# Variants of a minibinder against an ArnR1-like winged helix protein

The target was an ArnR1-like winged helix-turn-helix domain-containing protein from unclassified Candidatus Bathyarchaeota, possibly a single domain of it. All structures and binding effects here were computed, and none was tested experimentally.

Target sequence: MTRKRSIIEIYLDILRTVKAGTCKPTNIMYKCNLAWRPFKQIMRSLVENDLLEICQKGKRKTNHLTEKGRIALKNFEAAHALLMILTNSNDKKQMITHINLPSTQIDQRG

Starting binder sequence: DERLNDIRDFMRFALAMASEKDLRKYGGYESKEEFLRVLDNAESEKDFEKLLNALMRINEKAKMSSAFGKVVEFIKTFIKLLFSQ

Predicted starting complex, target first:
């Protein structure tokens, strides 16, 4: 069953899945609950933007995060955590309570 | 178009973290209202990159939190991902 995810949530799911060691395309697609067409489009954008790289040894193709991809995942997680705090309200004033998601308050973000 | 609303939401979020003074001093917009008006009408990659460059200047030149920097870098990457199709 697929619930409707935002496009950022889909990118996050893929990046997290690859970070965790799932490297084969079909396994990534399955774990992220994606249809083939949107999966292929997103994977292409990730590779084109150097967030993923493809390693091929013979017939084996595997996907891995680049250093740029690891940094992007951290930034996506931070941005998504801040947005999720606001998604259940029409109020965008959160900056006083959320903007201070420094390392010392990391548990409050999550 | 729905994907572009995500970019707009994150830019509104980043803008809320910045002061009007830093926006005028480094961003090149006279007010947050001006920035938001331009943002609401943005549709092309160029439109969003122009707004992003203002936020990046604020991040570079003002004393912004690490959270602001992460949101700005996320927006930068997200624009590229969405328009690279």

The 85-residue binder met a largely hydrophobic surface with helices 1 and 5. From helix 1, Phe10 lay against target Ile8, Ala79 and Leu83, and Phe13 against target Leu82 and Leu86. On helix 5, Phe74 and Phe78 both reached target Ile8, Leu81 sat in a pocket lined partly by target Tyr11, Leu46 and Phe76, and Ser84 hydrogen-bonded to target Asn49. This design was the first baseline, the running best against which each variant was compared. Mutations always refer to the binder.

## 1. D6M and A67W

Together, D6M and A67W were predicted to weaken binding greatly. Binder Asp6 had grazed target Ser6 and Ile7, while Ala67 on helix 5 had no consistent contact. The variant could not be placed reliably, so the cost of losing the carboxylate could not be separated from that of adding a bulky indole.

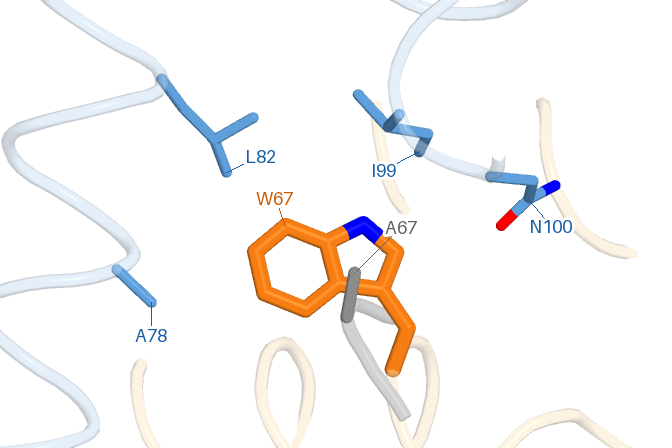
A67W near target Ala78, Leu82, Ile99 and Asn100, with the old side chain gray, the new one orange and target residues blue. Throughout, dashed lines are the polar contacts of just the one model drawn; the discussion ignores those that don't recur across predictions.

## 2. E73M

E73M left predicted binding essentially unchanged, and the baseline was kept. On helix 5, glutamate and methionine both only brushed target Asn75, suggesting that the negative charge was dispensable. Binder Lys70 lost its packing against that asparagine without apparent cost.

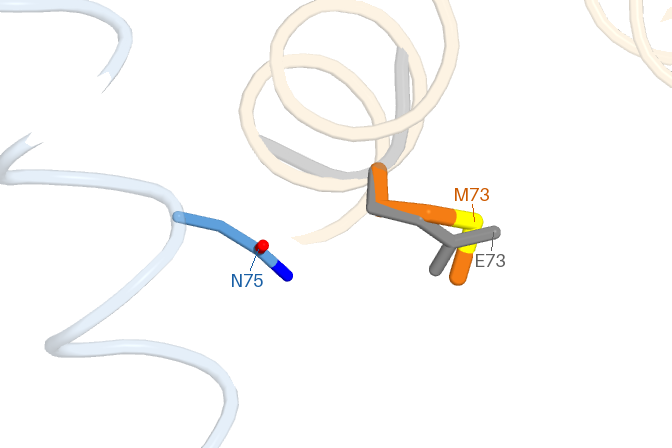
E73M beside target Asn75, with the old binder overlaid on the new pose.

## 3. E73K

At the same position, E73K was predicted to weaken binding. The contacts matched those with methionine, including the loss at binder Lys70, so they did not explain the difference. A positive charge may have been unfavorable one helical turn from that lysine.

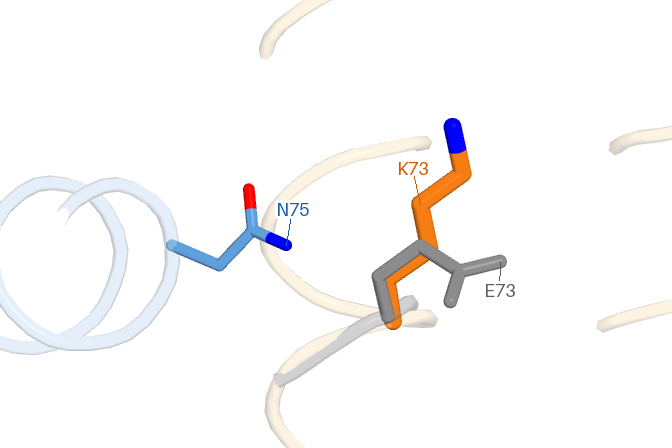
E73K beside target Asn75.

## 4. F74Y and L81K

Much weaker binding was predicted for F74Y with L81K, and no dependable pose emerged. Binder Phe74 had contacted target Ile8, Asn75, Phe76 and Ala79, while binder Leu81 had filled the pocket of target Tyr11, Ser45, Leu46, Asn49, Leu51 and Phe76. Burying a charge there was a plausible cause, though the new tyrosine hydroxyl could also have contributed.

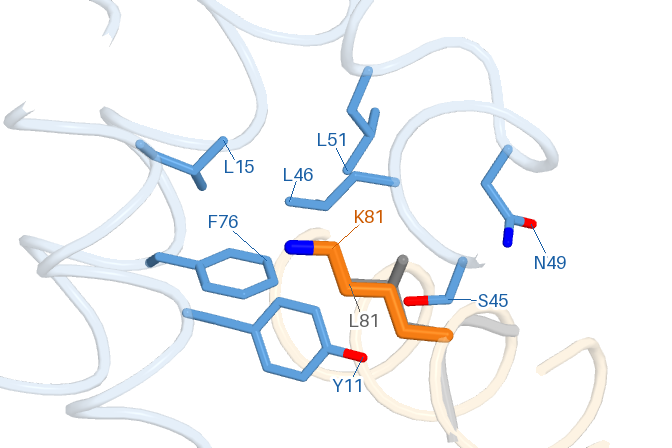
L81K overlaid on the earlier pose, among target residues including Tyr11, Leu46, Leu51 and Phe76.

## 5. D6H

D6H was predicted to weaken binding. Where aspartate had skimmed target Ser6 and Ile7, histidine packed against target Ile8. Binder Gln85 gained a hydrogen bond to target Tyr11, and binder Lys70 lost its packing with target Asn75. The new contacts apparently did not make up for replacing a small, acidic side chain at the start of a target helix.

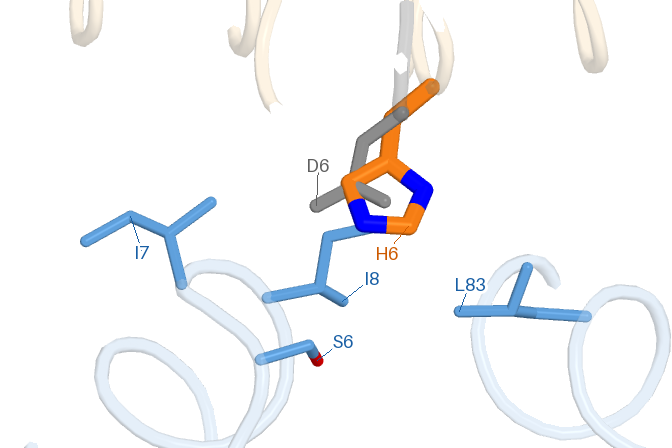
D6H with target Ser6, Ile7, Ile8 and Leu83.

## 6. F10Y and A16P

Pairing F10Y with A16P weakened predicted binding. Tyrosine kept the contacts with target Ile8, Ala79 and Leu83, binder Phe13 also reached Leu83, and position 16 still had no consistent partner. Proline may have strained helix 1, or the hydroxyl may have suited the nonpolar patch poorly, but neither was tested alone.

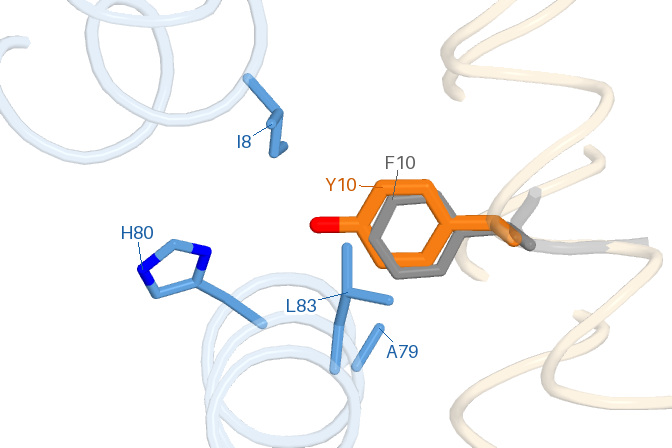
F10Y with target Ile8, Ala79, His80 and Leu83.

## 7. F13Y and A16Q

F13Y and A16Q made no appreciable difference to predicted binding and were not kept. Tyrosine preserved the ring's packing against target Leu82 and Leu86, and glutamine lightly touched target Leu86, Ile96 and Ile99. A salt bridge appeared between binder Glu2 and target Lys4, with no net benefit.

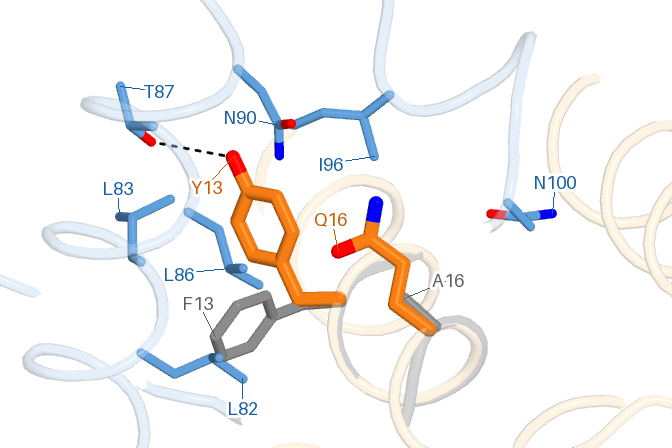
F13Y and A16Q near target Leu82, Leu83, Leu86 and Ile96, with the old binder overlaid on the new pose.

## 8. A16G and E73H

With A16G and E73H, predicted binding held about level, so the baseline stood. Glycine, like alanine, had no lasting contact, and histidine only grazed target Asn75, consistent with both positions being peripheral. Binder Gln85 again formed a hydrogen bond to target Tyr11.

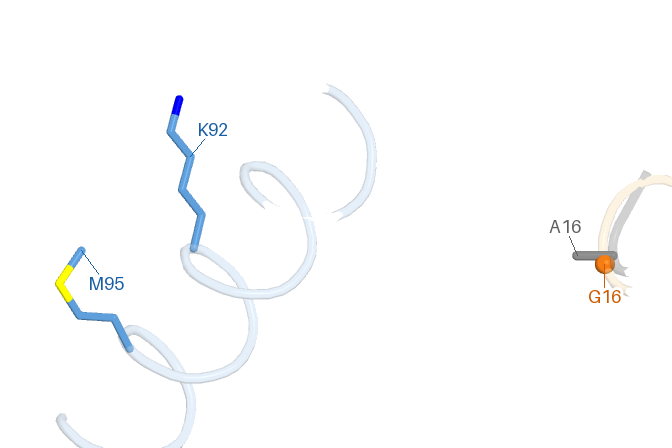
A16G with target Lys92 and Met95.

## 9. M17W and K80T

The combination of M17W and K80T was predicted to weaken binding sharply. On helix 1, position 17 traded a faint contact with target Leu82 for packing against target Pro102. On helix 5, position 80 stayed at the fringe of target Asn49. Binder Asp9 gained a salt bridge to target Lys92, and binder Ser84 and the Leu81 backbone hydrogen-bonded to target Ser45. These added contacts left the decline unexplained.

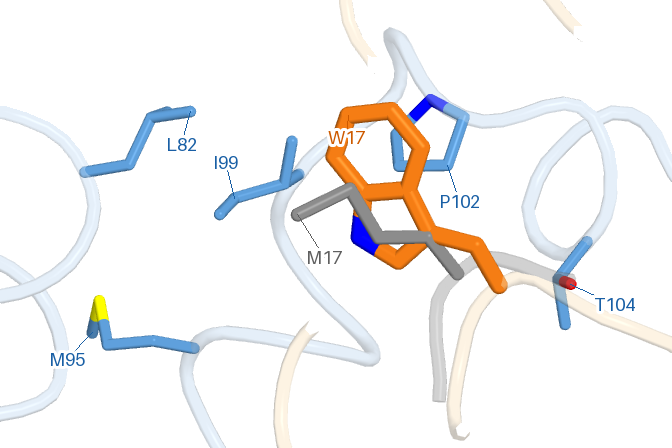
M17W with target Leu82, Met95, Ile99, Pro102 and Thr104.

## 10. R3F and V71M

Little change in binding was predicted for R3F with V71M, and neither was carried forward. Binder position 3 still only skimmed target Ile7. Methionine rested against target Ala79 as valine had, so its extra length seemed to add nothing. The hydrogen bond from binder Gln85 to target Tyr11 reappeared.

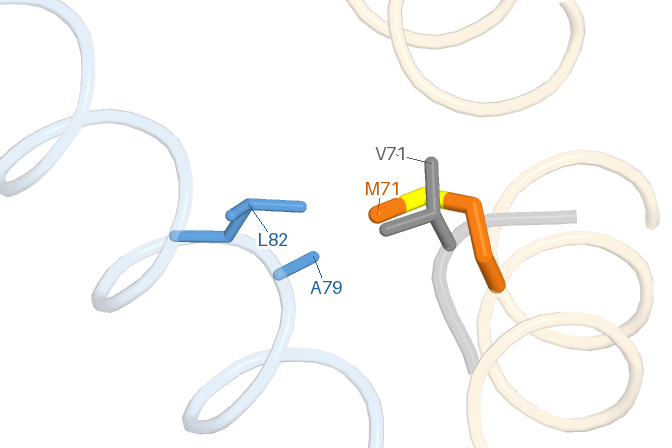
V71M with target Ala79 and Leu82.

## 11. F74A

F74A was predicted to strengthen binding and became the new baseline. Alanine kept the contacts with target Asn75 and Phe76 but gave up Ile8 and Ala79. The binder shifted: its Asp6 now packed against target Ile8 and hydrogen-bonded to that residue's backbone, and its Phe78 reached target Tyr11. The large ring at position 74 had probably kept neighboring groups from settling onto the target.

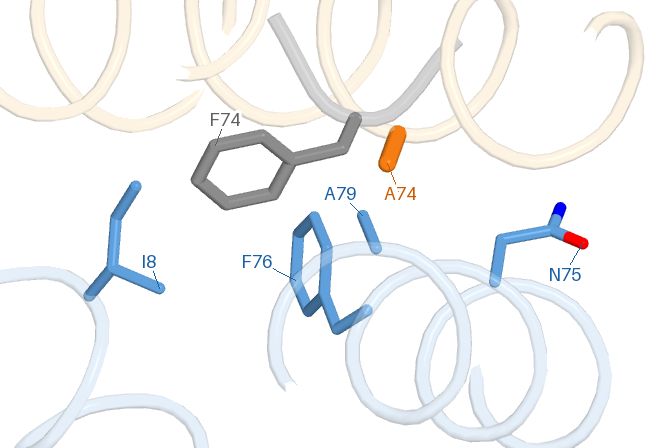
F74A with target Ile8, Asn75, Phe76 and Ala79.

## 12. R3V and L81Y

Adding R3V and L81Y to the new baseline was predicted to weaken binding severely. Binder Arg3 had by now been packing against target Ile7, and binder Leu81 had still occupied its pocket. No reliable pose was obtained, but tyrosine may have been too large or polar for that space.

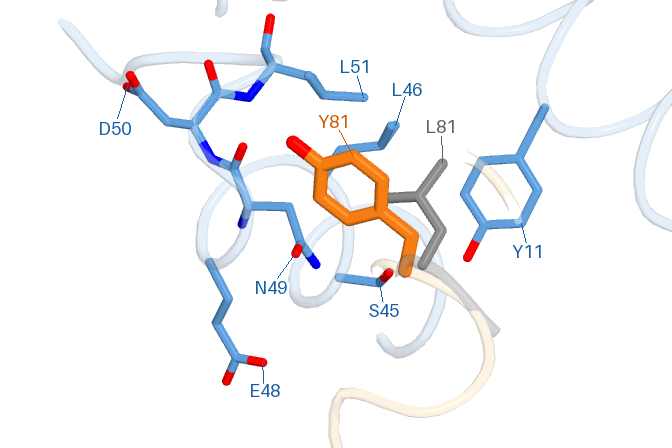
L81Y overlaid on the earlier pose, near target Tyr11, Ser45, Leu46, Asn49 and Leu51.

## 13. D6Y

For D6Y, the prediction was far weaker binding. The baseline's Asp6 had hydrogen-bonded to target Ser6 and the Ile8 backbone, besides packing against Ile8. Tyrosine merely leaned on Ser6. A short carboxylate can accept hydrogen bonds from exposed amides at the start of a helix, which may explain why both histidine and tyrosine were poorer fits.

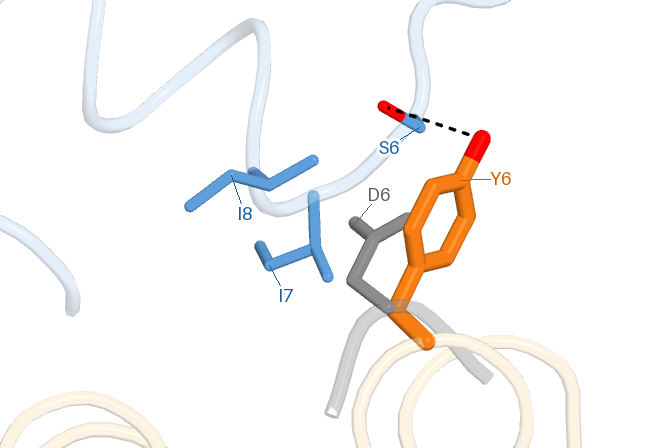
D6Y with target Ser6, Ile7 and Ile8.

## 14. L81Y

On its own, L81Y was predicted to weaken binding greatly. Again the binder could not be positioned reliably, so variant 12 had not needed R3V to produce its loss. The pocket around target Tyr11, Leu46, Leu51 and Phe76 appeared to suit a branched aliphatic side chain better than a long, hydroxyl-tipped ring.

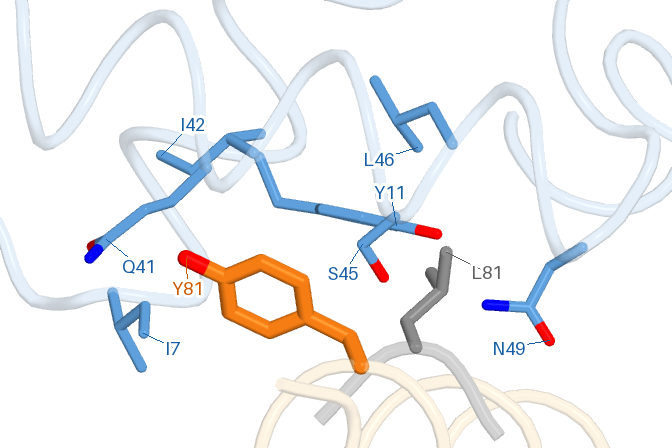
L81Y with target Ile7, Tyr11, Gln41, Ile42, Ser45, Leu46 and Asn49.

## 15. F78L and Q85W

Together, F78L and Q85W were predicted to strengthen binding, and both joined the baseline. Binder Phe78 had contacted target Ile7, Ile8, Tyr11 and Phe76, of which leucine kept only Tyr11. At the binder's C-terminus, Gln85 had just brushed target Gln41 and Ser45, whereas tryptophan packed against target Ile7, Gln41 and Ile42 and hydrogen-bonded to Tyr11. An indole offers both a broad nonpolar face and a hydrogen-bond donor, and the smaller leucine may have made room for it, but the two contributions were not separated.

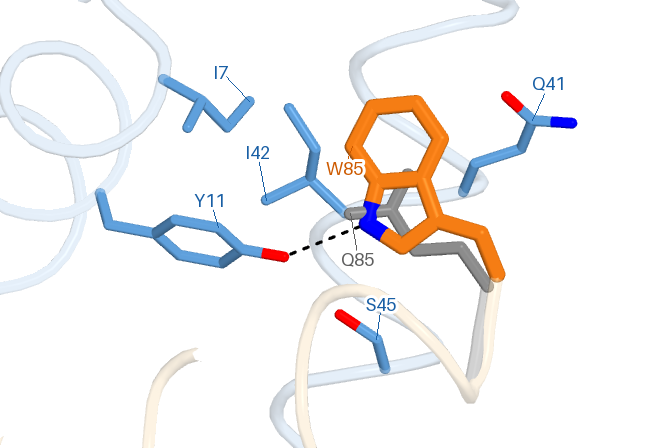
Q85W among target Ile7, Tyr11, Gln41, Ile42 and Ser45, with the old binder overlaid on the new pose.

## 16. K70A

K70A had little effect on predicted binding and was not retained. Lysine had packed against target Ala78, while alanine made only glancing contact with target Asn75, Ala78 and Ala79. That packing probably contributed little.

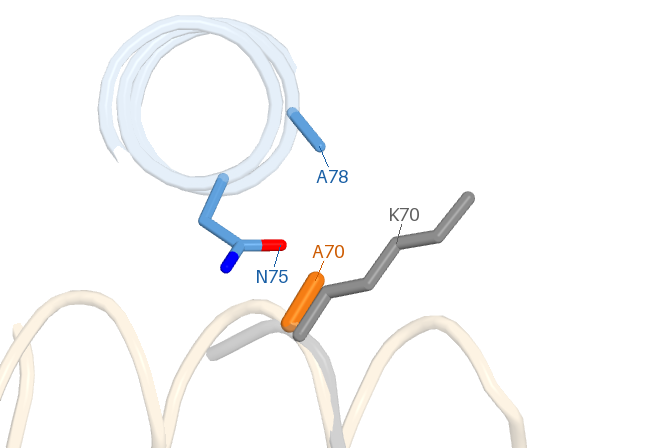
K70A with target Asn75 and Ala78.

## Final design

The best design carried F74A, F78L and Q85W. It was predicted to bind much more strongly than the start, with a confidently modeled interface.

Final binder sequence: DERLNDIRDFMRFALAMASEKDLRKYGGYESKEEFLRVLDNAESEKDFEKLLNALMRINEKAKMSSAFGKVVEAIKTLIKLLFSW

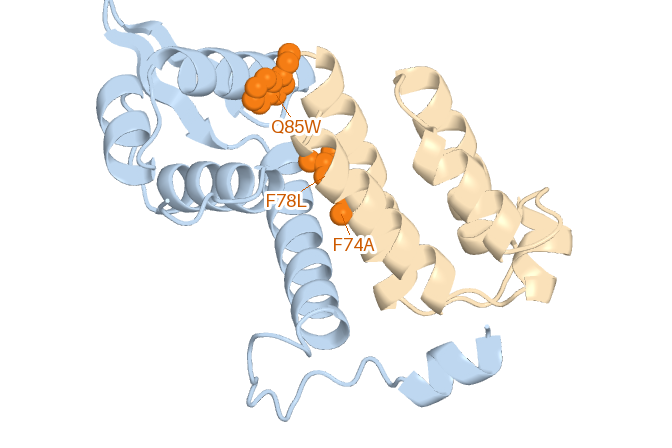
The final complex, with the target pale blue, the binder pale orange and the side chains changed by F74A, F78L and Q85W as orange spheres.

## What the predictions favored

On binder helix 1, the predictions favored aspartate at position 6, which in the final model hydrogen-bonded to target Ser6 and the backbone of Ile7 and Ile8. Aromatic rings at positions 10 and 13 covered the nonpolar patch of target Ile8, Ala79, Leu82, Leu83 and Leu86.

On helix 5, they favored a small residue at 74 and leucine in the pocket at 81, with Ser84 bonding to target Asn49 nearby. Leucine at 78 paired with a terminal tryptophan suited the surface around target Tyr11. Binder positions 70, 71 and 73 tolerated some change.

The changes to avoid were histidine or tyrosine at 6, lysine at 73 and tyrosine at 81. Lysine at 81, proline at 16 and tryptophan at 17 were also suspect, although each was tried only alongside another mutation.